# Editing a nanobody against yippee-like 3

The starting design was a 121-residue nanobody modelled against protein yippee-like 3 from Clupeocephala. Every structure and binding outcome here was computed, and nothing was measured.

Target sequence: MVKLTKAKTFQAYLDSCHRRYSCVHCRAHLANHDDLISKSFQGSQGRAYLFNSVVNVGCGPAEERLLLTGLHAVADIYCENCHTTLGWKYEQAFELSQKYKEGKYIIELSHMIKDNGWD

Starting nanobody: DVQLVESGGGLVQPGGSLRLSCAASGFTISTYDMGWFRQAPGKEREFIGSISGINGSTFYAVSEKGRFTISRDNSKNTLYLQMNSLRPEDTAVYYCAAALEGGRADEPQYWGQGTLVTVSS

The predicted pose of the binder on its target:
Amino acid sequence: MVKLTKAKTFQAYLDSCHRRYSCVHCRAHLANHDDLISKSFQGSQGRAYLFNSVVNVGCGPAEERLLLTGLHAVADIYCENCHTTLGWKYEQAFELSQKYKEGKYIIELSHMIKDNGWD
Amino acid sequence: DVQLVESGGGLVQPGGSLRLSCAASGFTISTYDMGWFRQAPGKEREFIGSISGINGSTFYAVSEKGRFTISRDNSKNTLYLQMNSLRPEDTAVYYCAAALEGGRADEPQYWGQGTLVTVSS
């Protein structure tokens, strides 16, 4: 007999991921370690990771921000399950050399926990 | 111990050229976005330009395009600013700075002490 009525606690699950990151507050899955692009970013609360894609994450309105590498449009991001702030998404980079960031997500380390497969 | 030390400042005639150096210690410059700033007497600090840590691409403030060139030598852990066609209004203290990739332009993590450039006949 297969159990068919289990309710989800959040919208998307990364159950097939060997190593994943989850929201520190509510444990909703956020990102696959295989989507990690860089560990060398800085957010308002310290170090942050750049991900190619994320799940269970909502975006606020985009705002322009001058970074050391030029003007970007960024949107704050939050956990869709518990609404805690996570970091930002790069919506647009106005310098051609920086367009590799477009569509990518920054999550601050203080908002993540490693769970599953982290031996 | 993290340190940025600028050098190469001095007195130069209008129309001249000058190359500034920023020697870094305590970290590897290719892991940071690096930038040059300047501050003229009585004015706020002004961004000149930057070089990206990851891909080495440069970005310049609109007012400085064409006269200034930022480069780095990773083997010497040193950032450079080549300034050409200097004018008296380029007189300022020049600072190098380092930020993690993605850091705000007004919030670099490390600053140098500055080097004075005076452009005068």

Numbering runs sequentially along each chain and follows no antibody scheme. The binder gathered D33, F37, F47 and S50 around L68, a leucine in a target loop. CDR2 reached target S97 and E95, while CDR3 lay against target F41 and Q42 and made backbone hydrogen bonds with S40, L66 and L68. Each round edited the baseline, meaning the best design so far.

## Round 1: G35→L

G35→L added a side chain in CDR1, where glycine had only grazed target L68. Predicted affinity decreased relative to the baseline. No reliable pose emerged, perhaps because the new leucine crowded the space that L68 occupied.

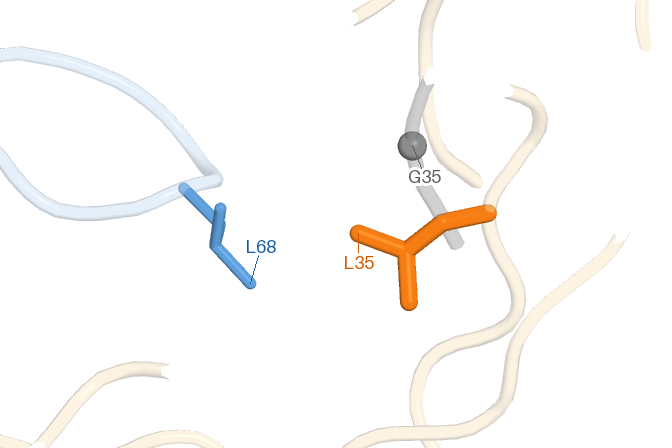
G35→L beside target L68, with the old residue in gray, the new side chain in orange and the target in blue. These views use one predicted model apiece and draw its polar contacts as dashes; a bond that most other predictions lack is treated as absent in the text.

## Round 2: G102→V

G102 in CDR3 lightly brushed target F41, Q42, L67, W88 and Y90. For the G102→V variant, computed affinity fell. Its placement was uncertain, but a glycine near so many residues may leave no room for a branched side chain.

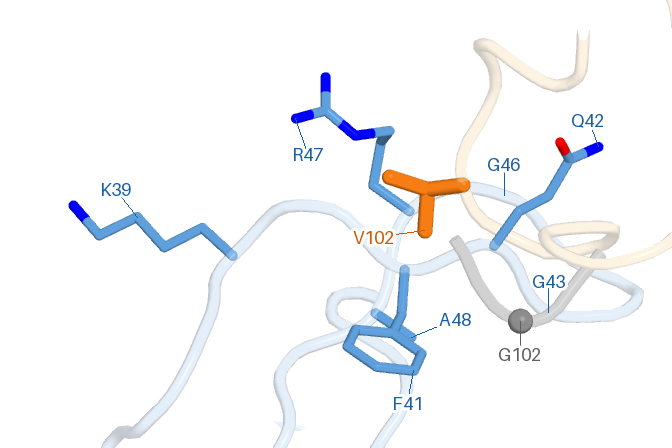
G102→V laid onto the earlier pose, near target F41, Q42 and R47.

## Round 3: S52→F

S52 in CDR2 made only glancing contact with target T69 and Q98. Per the model, S52→F probably did not alter affinity much. The phenylalanine rested against target L68, but the binder sat differently, so it may have traded one fit for a comparable one. The edit was not kept.

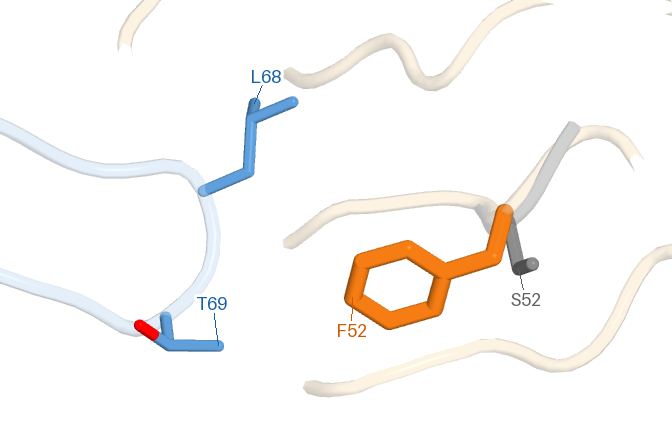
S52→F near target L68 and T69, with the old binder laid onto the new pose.

## Round 4: F59→Y

F59→Y added a hydroxyl to a CDR2 ring that lay against target T69, G70 and E95. The predicted affinity roughly equalled that of the baseline. Tyrosine touched the same residues, suggesting that the ring did the work, and F59 stayed.

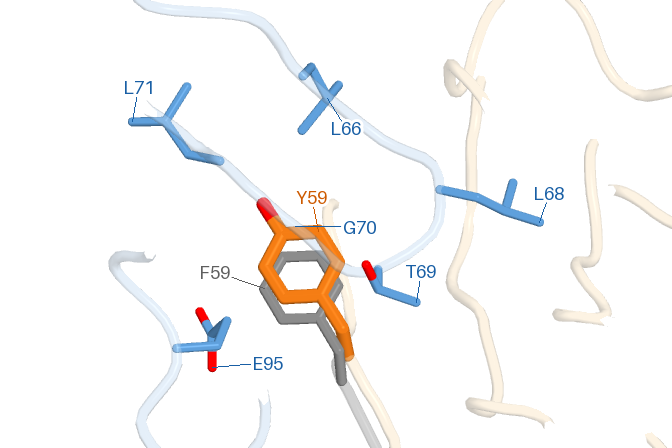
F59→Y with target T69, G70, E95 and their neighbours.

## Round 5: S50→M

S50 in CDR2 touched target L68 and hydrogen-bonded to its backbone. With S50→M, the binder was expected to bind far less avidly. It could not be placed with confidence. Methionine lacks the hydroxyl and was probably too long for this spot.

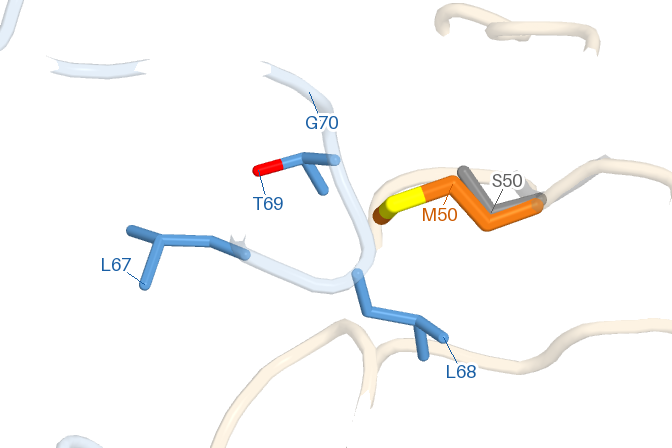
S50→M laid onto the earlier pose, beside target L67 through G70.

## Round 6: A99→W

A99→W replaced a CDR3 alanine that just reached target L68. Modelled affinity decreased sharply relative to the baseline, and no dependable pose remained. As at binder G35, faint contact apparently did not signal a cavity waiting to be filled.

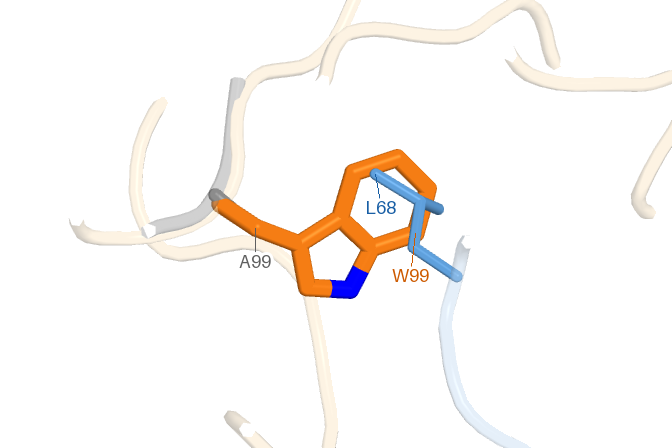
A99→W superimposed on the earlier pose, next to target L68.

## Round 7: S50→D

S50→D put an acid in place of the serine bonded to the backbone of target L68. For this variant, predicted affinity fell steeply, and the pose was unresolved. Aspartate is short, but burying its charge beside a leucine would probably be costly.

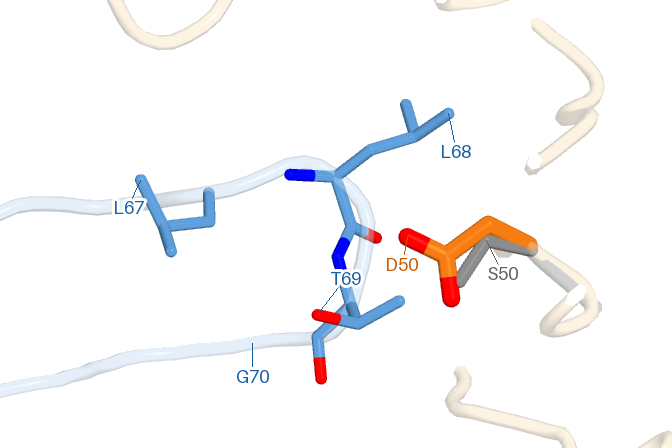
S50→D laid onto the earlier pose, with target L67 through G70.

## Round 8: S50→R

S50→R swapped the same serine, with its hydrogen bond to target L68, for a long, positive side chain. Per the model, this lowered affinity greatly. No trustworthy pose was found. Since neutral, negative and positive replacements had all suffered, size or the missing hydroxyl seemed a likelier common cause than charge.

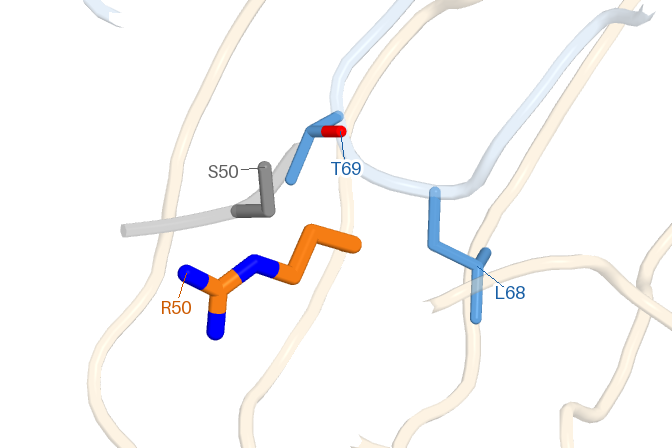
S50→R near target L68 and T69.

## Round 9: E101→L

E101 in CDR3 paired its backbone with target S40, touched F41 and hydrogen-bonded to Y100. The computed affinity conferred by E101→L about equalled that of the baseline. Leucine lost the bond to target Y100 but made backbone bonds with S40 and Q42 and leaned on S40 and F41, while binder I54 met target Y100. These changes may have cancelled out, and E101 was retained.

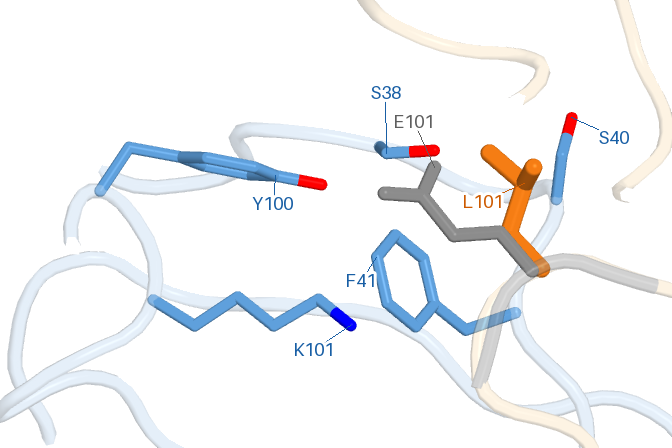
E101→L among target S38, S40, F41, Y100 and K101.

## Round 10: S50→V

S50→V placed a compact hydrophobic residue where serine had bonded to target L68. With this edit, the binder was predicted to bind less avidly. The pose was again uncertain, though the penalty was milder than for methionine, aspartate or arginine. All four were bigger than serine and lacked its hydroxyl, so either feature could have mattered.

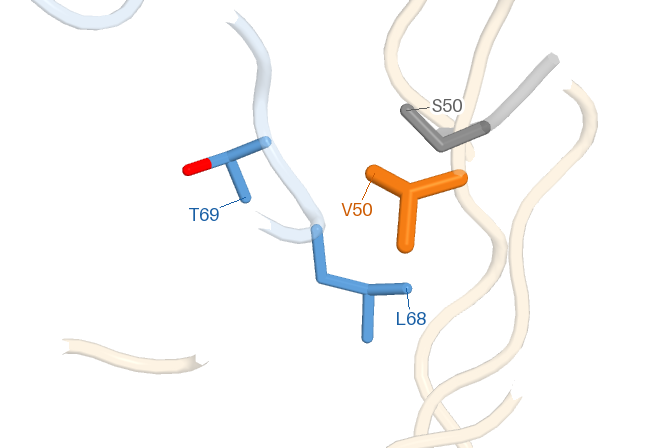
S50→V beside target L68 and T69.

## Round 11: N55→T

N55→T changed a CDR2 residue that hydrogen-bonded to the backbone of target S97. Predicted affinity approximately matched the baseline. Threonine settled against target Y100, possibly offsetting the loss of the bonds from binder N55 and S57 to target S97. The starting design remained the baseline.

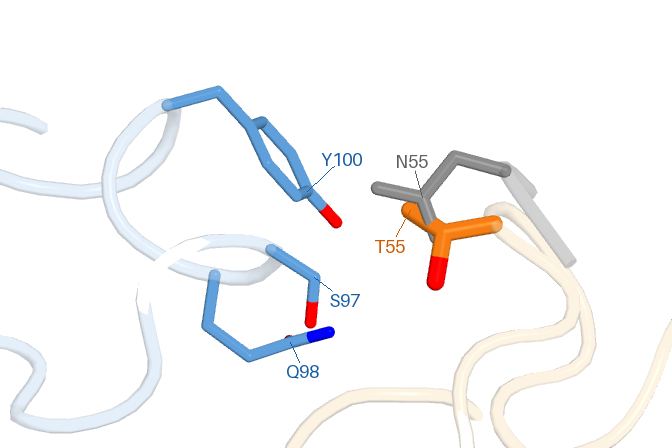
N55→T with target S97, Q98 and Y100.

## Round 12: D33→T

D33 in CDR1 sat against target L68 and T69. For the D33→T variant, modelled affinity rose, and it became the baseline.

Threonine kept only the contact with target L68, against which binder S50 no longer packed. Elsewhere, binder L100 reached target S40, binder E101 hydrogen-bonded to target T69, and binder Q109 touched target Q42. Removing a charge beside the leucine plausibly made it easier to bury, though the new contacts may also have helped.

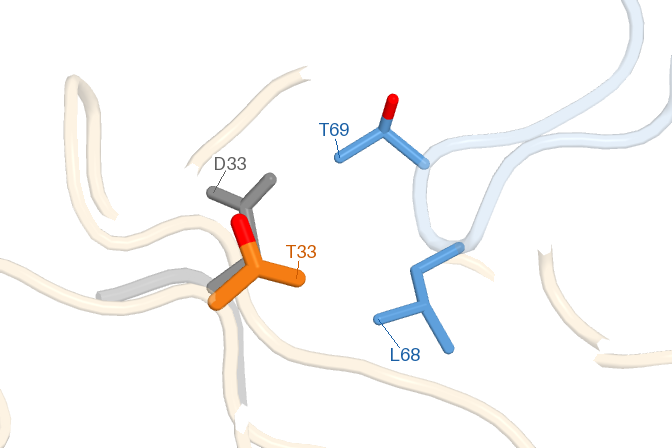
D33→T next to target L68 and T69.

## Round 13: R104→A

R104 in CDR3 lay against target R65, bringing like charges close together. Per the model, R104→A greatly lowered affinity relative to the new baseline. No reliable pose remained, and the contacts did not readily explain so large a loss. The arginine's packing, or its influence on loop shape, may have outweighed any repulsion.

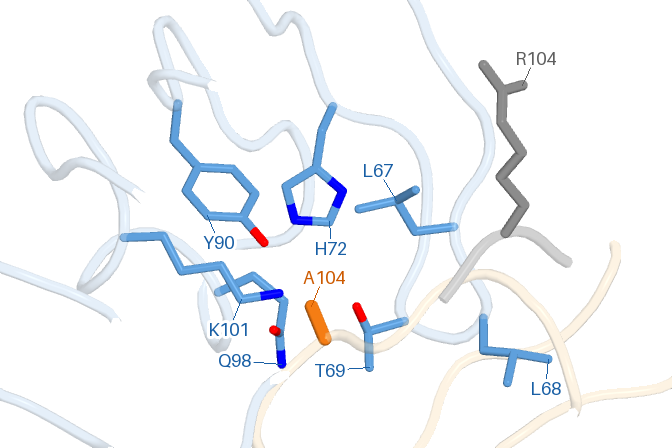
R104→A laid onto the earlier pose, with target residues including L67, L68 and T69.

## Round 14: A105→Y

A105 in CDR3 shared a backbone hydrogen bond with target L66 and touched L66 and L68. The predicted affinity conferred by A105→Y was about level with the baseline. Tyrosine preserved those contacts, although binder G103 lost its backbone bond to target L68. The position seemed to tolerate a ring without net benefit, and alanine stayed.

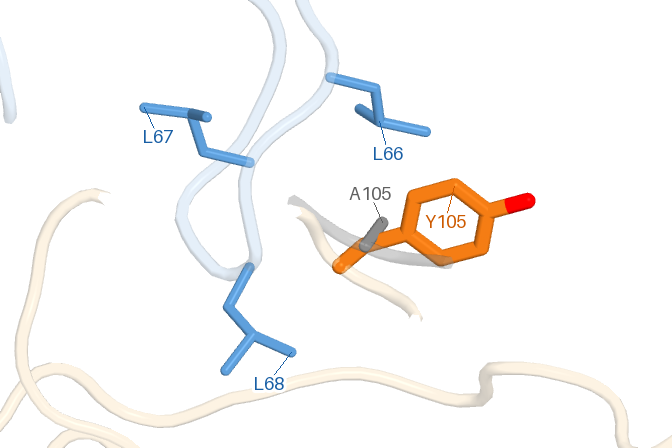
A105→Y alongside target L66, L67 and L68.

## Round 15: G102→M

G102→M put a flexible side chain on the glycine that skimmed target F41, Q42, L67, W88 and Y90. With it, the binder was expected to bind much less avidly. Like valine, methionine yielded no convincing pose, suggesting a need for glycine's small size or its backbone freedom.

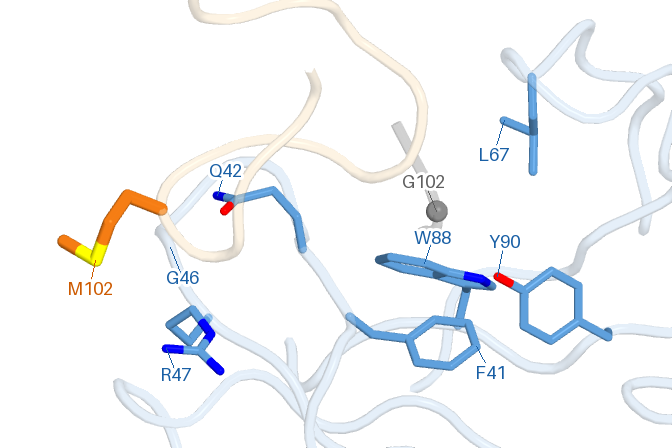
G102→M laid onto the earlier pose, among target F41, Q42, L67, W88 and Y90.

## Round 16: A105→V

A105→V modestly enlarged the alanine lying against target L66 and L68. Computed affinity increased relative to the baseline, and the edit was carried forward with D33→T.

Valine kept the backbone bond and packing with target L66, but not the L68 contact. Target Q42 gained a backbone hydrogen bond from binder L100 and lost a bond with binder Q109. Valine favors an extended backbone, so it may have steadied the pairing with L66 without tyrosine's bulk.

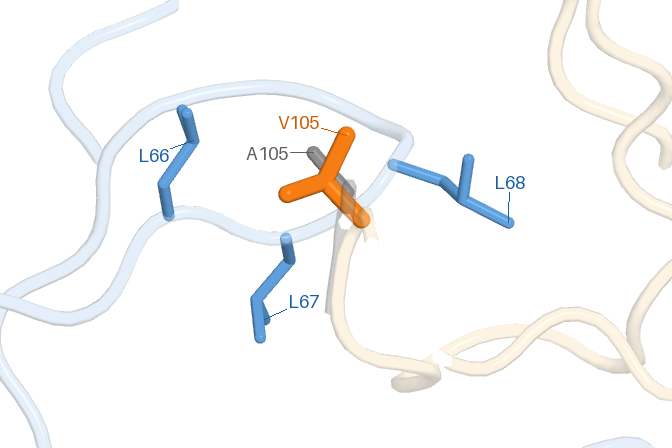
A105→V alongside target L66, L67 and L68.

## Round 17: G103→A

G103 in CDR3 made a backbone hydrogen bond with target L68. For the G103→A variant, predicted affinity rose, and the edit was kept. Alanine held that bond and added contact with target Q42. Its methyl group probably filled a small space and may also have stiffened the loop.

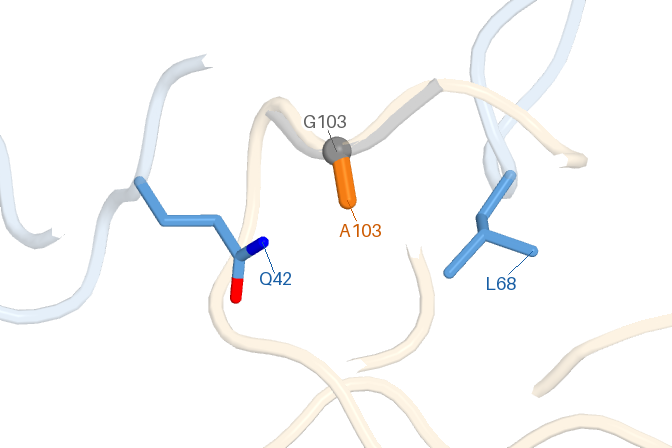
G103→A with target Q42 and L68.

## The resulting design

The best design combined D33→T, A105→V and G103→A. It was predicted to bind far better than the start, with a confidently modelled interface.

Final nanobody: DVQLVESGGGLVQPGGSLRLSCAASGFTISTYTMGWFRQAPGKEREFIGSISGINGSTFYAVSEKGRFTISRDNSKNTLYLQMNSLRPEDTAVYYCAAALEGARVDEPQYWGQGTLVTVSS

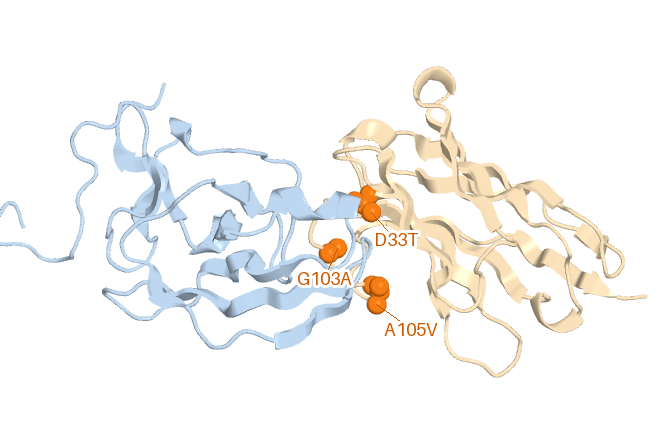
The whole final complex, with the target in pale blue, the binder in pale orange and the changed side chains as orange spheres.

## What this target wants from a binder

The predictions favored a snug, uncharged surround for target L68, supplied by binder T33, F37, F47, V105 and P108. Binder S50 hydrogen-bonded to that leucine's backbone and was preferred to every replacement tried. Nearby, either phenylalanine or tyrosine served at binder position 59.

They also favored a CDR3 that paired its backbone with the target's: binder E101 with S40 and Q42, A103 with L68, and V105 with L66. Small nonpolar additions suited positions 103 and 105. Binder E101 ended in a salt bridge with target K101, although leucine had been tolerated there earlier, as had the swaps at binder positions 52 and 55.

The predictions argued against adding bulk at binder G35, A99 or G102, replacing S50, or trimming R104 to alanine, even with a like charge beside it.